Designing a nanobody against a GrpB family protein

The target, a GrpB family protein: MLVLVVLAVPDSTDEAVYVPALEGDGFVFLLRESERFEHRLLGREPRRVHLHVFTVGCAEIAQMVGFRDRLRSHDDDRRWYEQTKRSLAAREWGAVQEYADAKTEVVTEIKRRAGLIV

The starting nanobody binder, numbered sequentially rather than by an antibody scheme: QVQLQESGGGLVQAGGSLRLSCAASGNISGINTMGWYRQAPGKERELVASIFSDGGTDYADSVKGRFTISRDNAKNTVYLQMNSLKPEDTAVYYCAAFARSGGGYDYYDYDGYMYWGQGTQVTVSS

In silico complex, binder last:
Amino acid sequence: MLVLVVLAVPDSTDEAVYVPALEGDGFVFLLRESERFEHRLLGREPRRVHLHVFTVGCAEIAQMVGFRDRLRSHDDDRRWYEQTKRSLAAREWGAVQEYADAKTEVVTEIKRRAGLIV
Amino acid sequence: QVQLQESGGGLVQAGGSLRLSCAASGNISGINTMGWYRQAPGKERELVASIFSDGGTDYADSVKGRFTISRDNAKNTVYLQMNSLKPEDTAVYYCAAFARSGGGYDYYDYDGYMYWGQGTQVTVSS
Repeated sequence: MLVLVVLAVPDSTDEAVYVPALEGDGFVFLLRESERFEHRLLGREPRRVHLHVFTVGCAEIAQMVGFRDRLRSHDDDRRWYEQTKRSLAAREWGAVQEYADAKTEVVTEIKRRAGLIV
Repeated sequence: QVQLQESGGGLVQAGGSLRLSCAASGNISGINTMGWYRQAPGKERELVASIFSDGGTDYADSVKGRFTISRDNAKNTVYLQMNSLKPEDTAVYYCAAFARSGGGYDYYDYDGYMYWGQGTQVTVSS
């Protein structure tokens, strides 16, 4: 099971301040998404720990943590999300948009149940 | 599904060079990061080099200055130029890709997948 952790730092774009220490602790720098919230992702051992780095105050932090916490505390929502992902992965998709649209309904409802959106 | 196919491994004398290639196919629109890992006999798999979607790179300390990772986005191919090879570089080298579900369009999926090639043997003789 993947462990998702959020690290809030003063400035996520200032990688030199925080990345060397994390690499020294066994993290590998996996992803840089400058176009999406200046998000960075590091992982320790494949698929065991994913460390999501954002600047303090980024609105996406609450969304990500709230979604994770909802799935951890509500087995029915977690199973629904996991089953939806497996069902969509098993189908042949003609377009990426059709896959994204089908999964968006499940994610949006779980976020609504968690109080993250109206 | 992403498929990764490595090529370019082989036997080389110490001080020599090799160039590894890895072609990605399948549902590649979600790939953000590609890289190379290696595993020597009796050791754990370790990162060698990564290249990110913005062109930035990261290298293991043991290969800095000797190895260069590059990416041809038009061919969905990543390369590892390995110079000044040492016997300690002997390992199976694995291509890897980190991809988000839904081709990156579905940013609500906070997970991603690491995809692996089958590996190519590099042997550096003294």

All structures and outcomes here are computed predictions that have not been tested experimentally.

1. Q: Is binding to the target preserved with G56->Y in the binder's CDR2 loop? A: Preserved and improved, the prediction says. Glycine only grazes the target's R32, whereas tyrosine lies against both F29 and R32. Covering that surface with an aromatic ring probably outweighs the loss of packing between binder T33 and target L30. This variant becomes the parent sequence, the base for further changes.

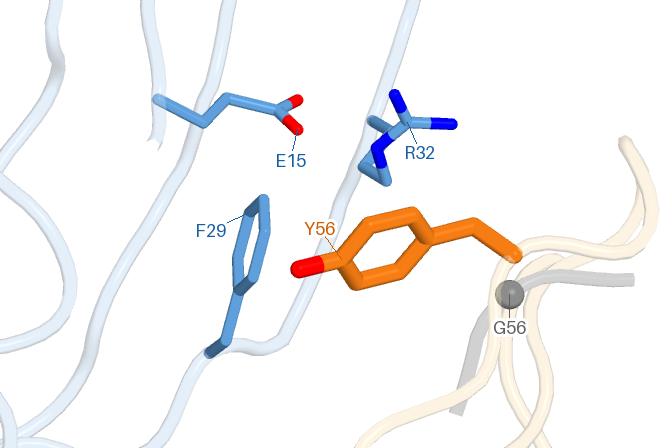
G56->Y, with the old residue in gray, the new one in orange and target residues E15, F29 and R32 in blue. Only one of the repeated predictions is pictured each time, with dashes for its possible hydrogen bonds; the text goes by what most predictions agree on, which may be fewer bonds.

2. Q: Does F52->L + D58->Q, both in CDR2, leave binding better or worse than in the parent sequence? A: Better, as modelled. Leucine keeps only F29 of the target's F29 to R32 stretch that phenylalanine touched. Meanwhile, Q58 removes a negative charge beside the target's E23, rests against that residue and hydrogen bonds to the backbone of F27 and F29. Binder Y56 trades its R32 contact for a hydrogen bond to E23. Relief of repulsion may contribute, but neither change is tested alone. Both carry forward.

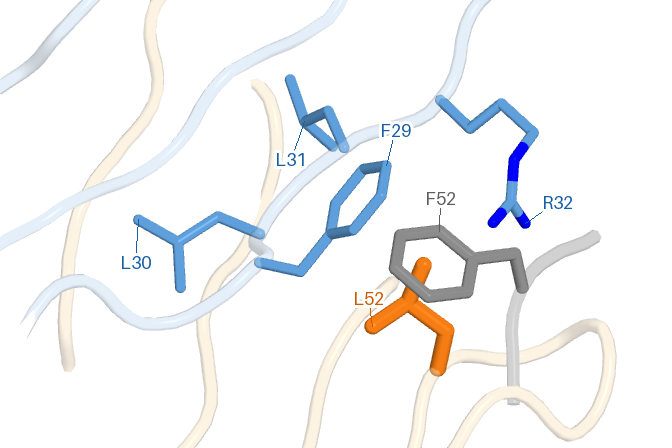
F52->L beside target residues F29, L30, L31 and R32.

3. Q: Any binding benefit from T33->S in CDR1 + D111->L in CDR3? A: No predicted benefit, and no harm. Serine still touches the target's L30 but loses threonine's hydrogen bond to its backbone. Position 111 only brushes the target with either side chain. Gains elsewhere, including binder Y107 against target F37, may compensate. The parent sequence stays.

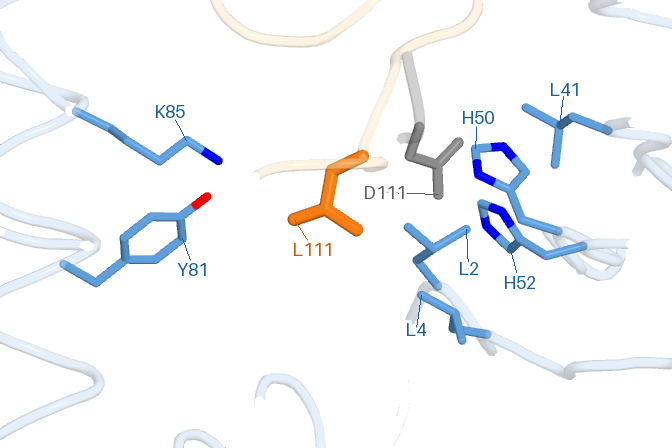
D111->L with target residues including L2, L4, Y81 and K85.

4. Q: Is binding preserved in the CDR2 variant Q58->N? A: Yes, essentially preserved in the prediction. Asparagine, one carbon shorter, still meets the target's E23 but drops the backbone hydrogen bonds to F27 and F29. New hydrogen bonds from binder T33 to target F29 and binder Y110 to target H52 may offset that. Glutamine is retained.

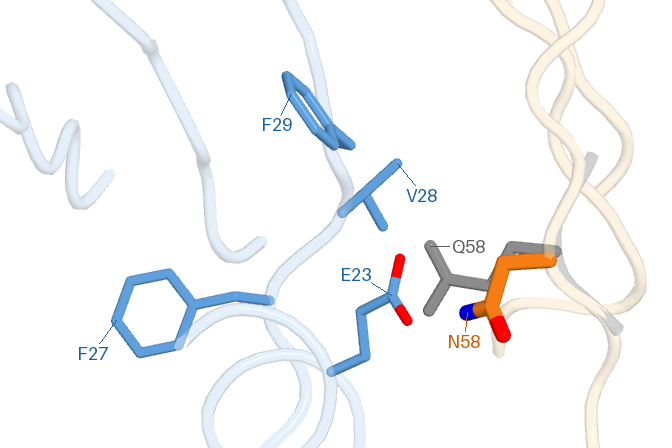
Q58->N beside target residues E23, F27, V28 and F29.

5. Q: Is binding better or worse with D109->P + D111->S in CDR3? A: Neither; predicted binding looks about equal. Proline gives up D109's salt bridge to the target's K103 and settles against F67 and R68, while S111 makes no lasting contact. Binder Y108 gains contacts and Y110 loses some, so the exchanges seem to balance. Neither change is kept.

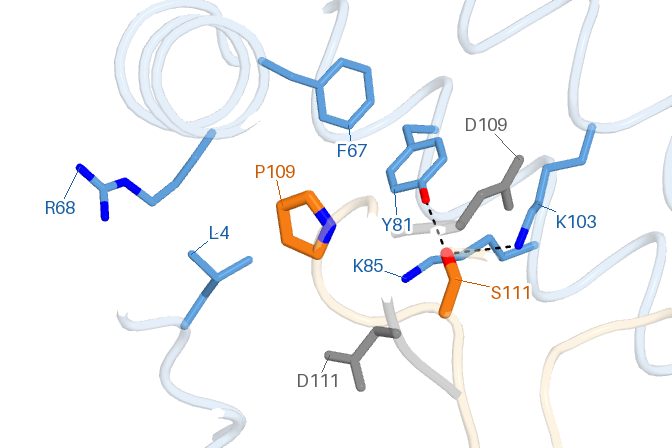
D109->P + D111->S near target F67, R68 and K103, with the old binder laid onto the new pose.

6. Q: Any binding benefit from Y108->R + Y113->R in CDR3? A: None is predicted, nor any harm. Y108 has no stable contact, and arginine there brings a positive charge near the target's K111. R113 loses tyrosine's hydrogen bond to target K85, and binder D106 loses its salt bridge to K103. The contacts don't explain why this costs so little. The parent sequence stands.

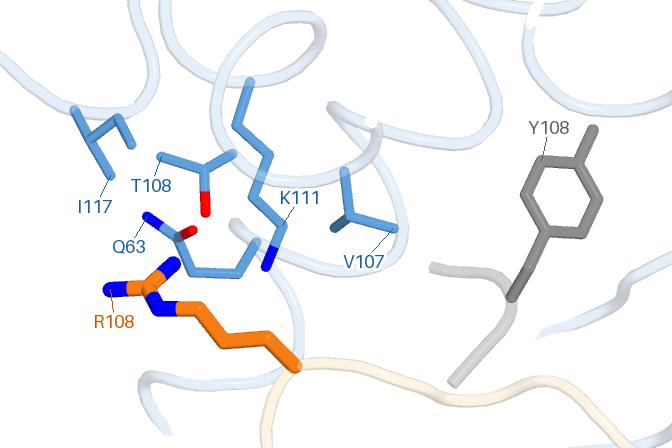
Y108->R near target V107, T108 and K111, with the old binder laid onto the new pose.

7. Q: Does binding hold up with S101->Y + Y107->S in CDR3? A: Yes, computed binding is essentially unchanged. S101 only skims the target's Y99, while the longer tyrosine hydrogen bonds to K85. Position 107, previously without a firm partner, gains a backbone hydrogen bond with target R36. The added bonds bring no clear advantage, and both changes are set aside.

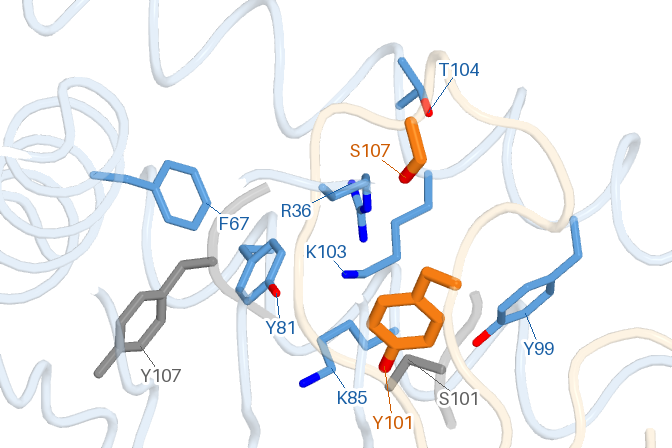
S101->Y + Y107->S with target residues including R36, K85 and Y99.

8. Q: With Y105->V + Y110->E in CDR3, does the binder hold the target more or less tightly than the parent sequence does? A: Neither; the two designs are predicted to bind about equally. Position 105 has little contact either way. Y110, however, nestles among the target's R36, H39, H52, F54, E60 and M64 and hydrogen bonds to E60, whereas glutamate merely grazes K85. The pose shifts, and binder D109 loses its salt bridge to target K103. These losses leave the even result unexplained. The parent sequence keeps both tyrosines.

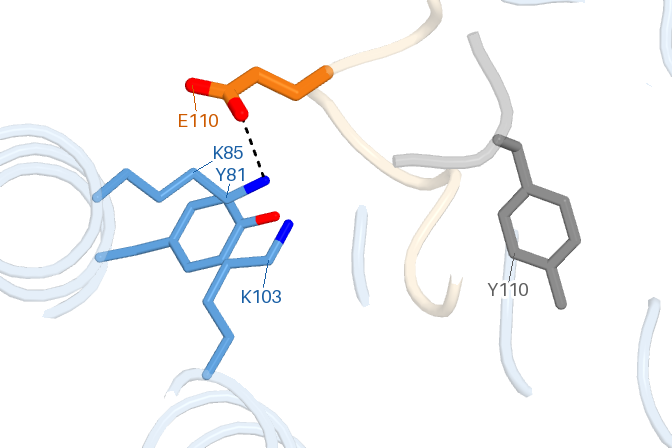
Y110->E near target Y81, K85 and K103, with the old binder laid onto the new pose.

9. Q: Any binding benefit from F98->Y + Y113->E in CDR3? A: Yes, a predicted benefit. F98 touches the target's L30 and L41, and tyrosine extends this to L31 and H50. E113 gives up a hydrogen bond to target K85 and finds no regular partner. Elsewhere, binder T33 gains a hydrogen bond to the target's F29 backbone, and binder Q58 and D109 meet target V28 and V107, respectively. Fuller coverage of the leucine-rich strand surface is a plausible reason, though the credit belongs to the pair. Both enter the parent sequence.

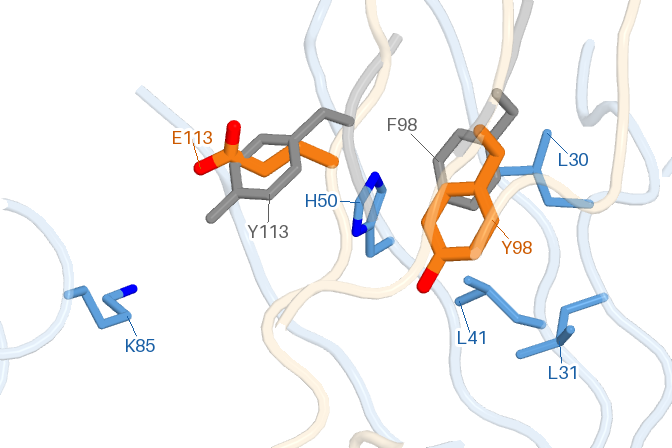
F98->Y + Y113->E with target residues L30, L31, L41, H50 and K85.

10. Q: Is binding preserved with Q58->V in CDR2 + D109->W in CDR3? A: No, predicted binding is reduced. Valine still touches the target's E23, but its side chain cannot hydrogen bond to the F27 and F29 backbone. D109 sits against target F67, Y81 and V107, with a hydrogen bond to Y81 and a salt bridge to K103; bulky, neutral tryptophan keeps none of this. Either loss could matter, and both changes are dropped.

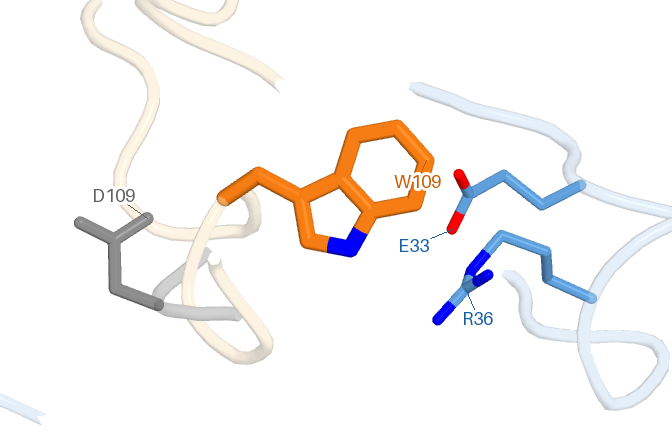
D109->W near target E33 and R36, with the old binder laid onto the new pose.

11. Q: Does the CDR3 variant G103->M bind better or worse than the parent sequence? A: Worse, by prediction. Neither residue holds a contact with the target. Binder Y108 loses its backbone hydrogen bond with target K111 and binder Y110 leaves target H39, although binder E113 gains a salt bridge to target R48. Glycine's flexibility may help the loop seat its other residues. It stays.

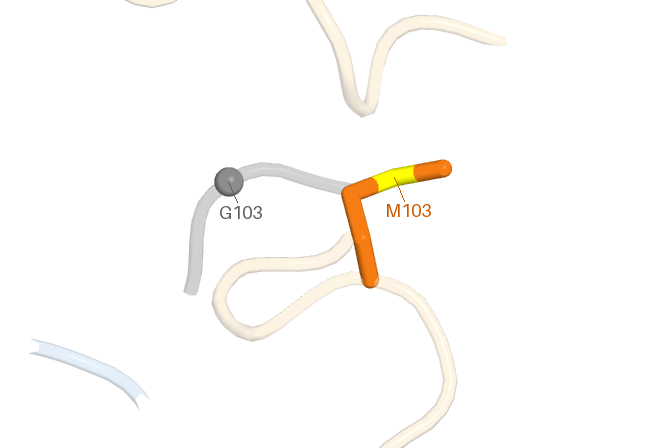
G103->M, with the old binder laid onto the new pose and no target residue close enough to draw.

12. Q: Any binding benefit from G102->L + Y108->H in CDR3? A: No benefit or harm is expected. Leucine reaches the target's V96 and Y99, where glycine had no consistent contact, yet the extra hydrophobic packing brings no evident gain. Histidine keeps the backbone hydrogen bond with target K111, which apparently doesn't require tyrosine. Neither change is adopted.

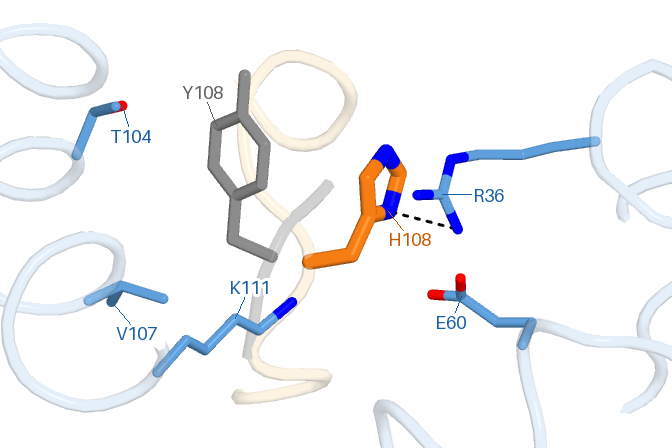
Y108->H with target residues including T104, V107 and K111.

13. Q: Is binding preserved with N27->S in CDR1 + Y108->V in CDR3? A: Yes, essentially preserved as modelled. Serine loses only a glancing contact with the target's W93. Valine maintains the backbone hydrogen bond with target K111 and also leans on T104 and V107, again suggesting a tolerant position. The parent sequence is unchanged.

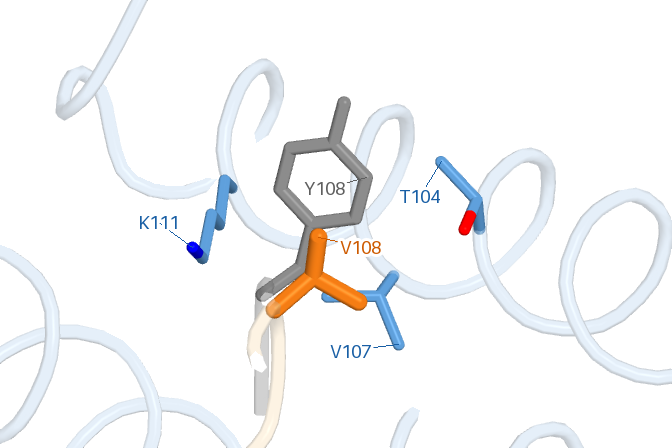
Y108->V beside target residues T104, V107 and K111.

14. Q: Is binding better or worse after Y110->L + D111->Y in CDR3? A: It is predicted to be worse. Leucine abandons Y110's whole site, including the hydrogen bond to target E60, and lies against K85 instead. D111, which in this parent sequence forms a salt bridge with target K103, becomes a tyrosine that hardly reaches K85. The pose shifts, and even binder T33 and Q58 lose contacts. The cost may come from either change or both, and neither is kept.

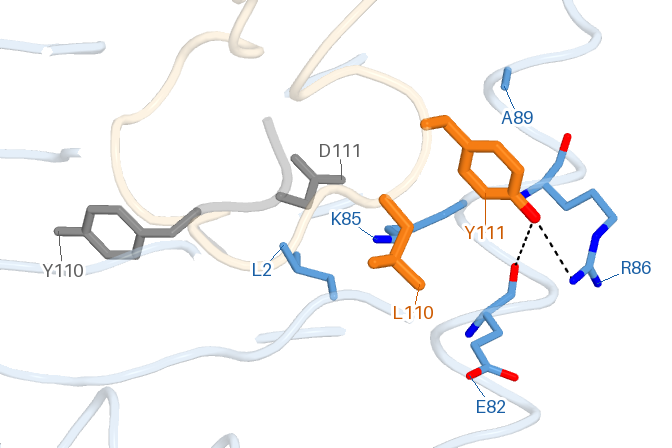
Y110->L + D111->Y near target E82, K85 and R86, with the old binder laid onto the new pose.

15. Q: Any binding benefit from G26->R in CDR1 + Q58->K in CDR2? A: None; the pair is a predicted liability. Position 26 doesn't engage the target in either form. Lysine makes a salt bridge with the target's E23 but loses glutamine's contact with V28 and its backbone hydrogen bonds to F27 and F29. Binder Y37 also parts from target E45. Pairing the charges seems insufficient to cover the losses, so the parent sequence stays.

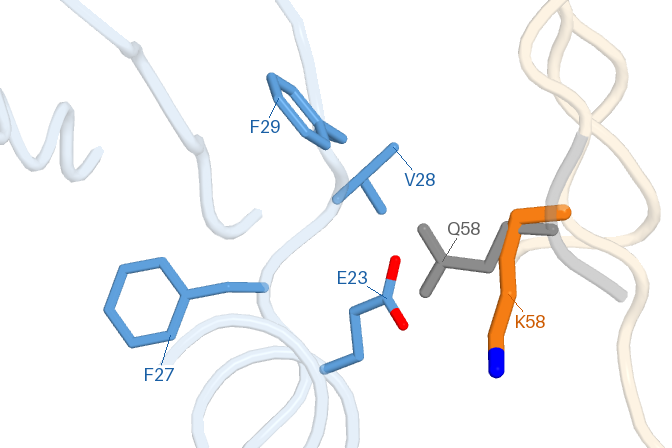
Q58->K beside target residues E23, F27, V28 and F29.

16. Q: Is binding preserved with G30->N in CDR1 + Q58->N in CDR2? A: No, computed binding falls. N30 brushes the target's V96, where glycine had no settled contact. N58 keeps target E23 but loses V28 and the backbone hydrogen bonds. Since Q58->N alone is neutral in round 4, the drop could reflect G30->N or the different parent sequence. Both changes are discarded.

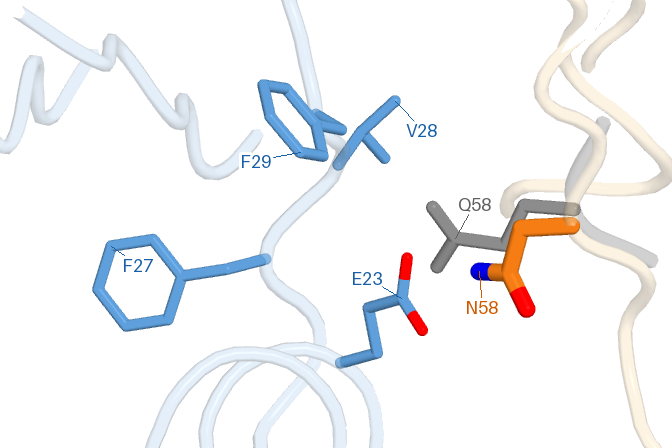
Q58->N with target residues E23, F27, V28 and F29.

17. Q: Does D111->N in CDR3 leave binding better or worse? A: Worse, according to the prediction. Asparagine is similar in size but neutral, and it swaps the salt bridge to target K103 for a hydrogen bond to Y81. Binder Y108 also loses its backbone hydrogen bond with target K111. The charge probably matters once that bridge exists: the replacements tolerated in rounds 3 and 5 come from a parent sequence without it. Aspartate stays.

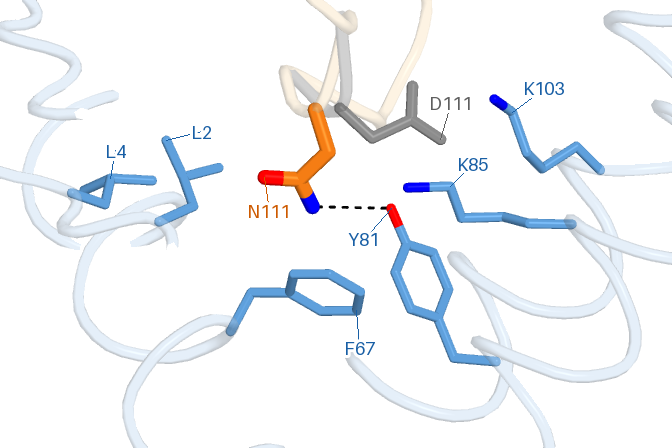
D111->N with target residues including Y81, K85 and K103.

The best design overall comes from round 9. It carries F52->L + G56->Y + D58->Q + F98->Y + Y113->E and is predicted to bind far better than the start, with a confidently modelled interface.

Its sequence: QVQLQESGGGLVQAGGSLRLSCAASGNISGINTMGWYRQAPGKERELVASILSDGYTQYADSVKGRFTISRDNAKNTVYLQMNSLKPEDTAVYYCAAYARSGGGYDYYDYDGEMYWGQGTQVTVSS

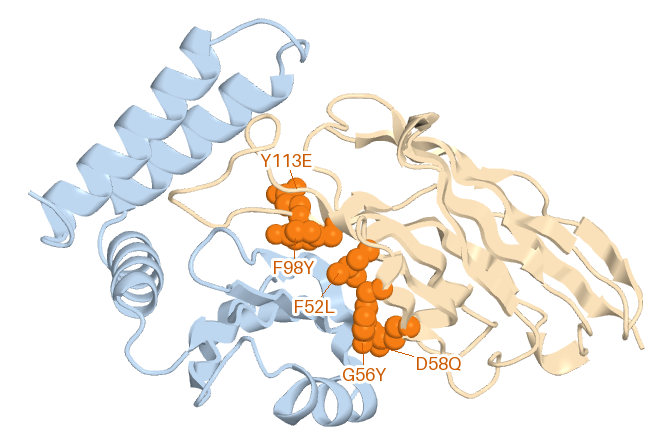
The final complex, with the target in pale blue, the binder in pale orange and side chains that differ from the start as orange spheres.

So what does this target want? The predictions favor close coverage of its strand from F27 to E33. On the binder, that means tyrosine at 56 against target F29, the only improvement isolated to one change, and glutamine at 58, neutral beside target E23 and long enough to reach the strand's backbone. Leucine at 52 and tyrosine at 98, each favored as part of a pair, cover hydrophobic parts of that surface. Binder T33 adds hydrogen bonds to the backbone, while D54 and R100, never varied, form salt bridges with target R32 and E33.

In CDR3, the favored design points acidic D109 and D111 at the target's K103 and sets aromatic Y110 against target H52, E60 and M64. This evidence depends on context, since all three positions tolerate replacements before round 9.

In the final design, the predictions argue against neutralizing D111 or replacing G103 with methionine. With less certainty, because the changes come in pairs, they also disfavor valine, lysine or asparagine at 58, tryptophan at 109, and Y110->L + D111->Y. Extra contacts from binder positions 101, 102 and 108 bring no predicted gain in the combinations tried.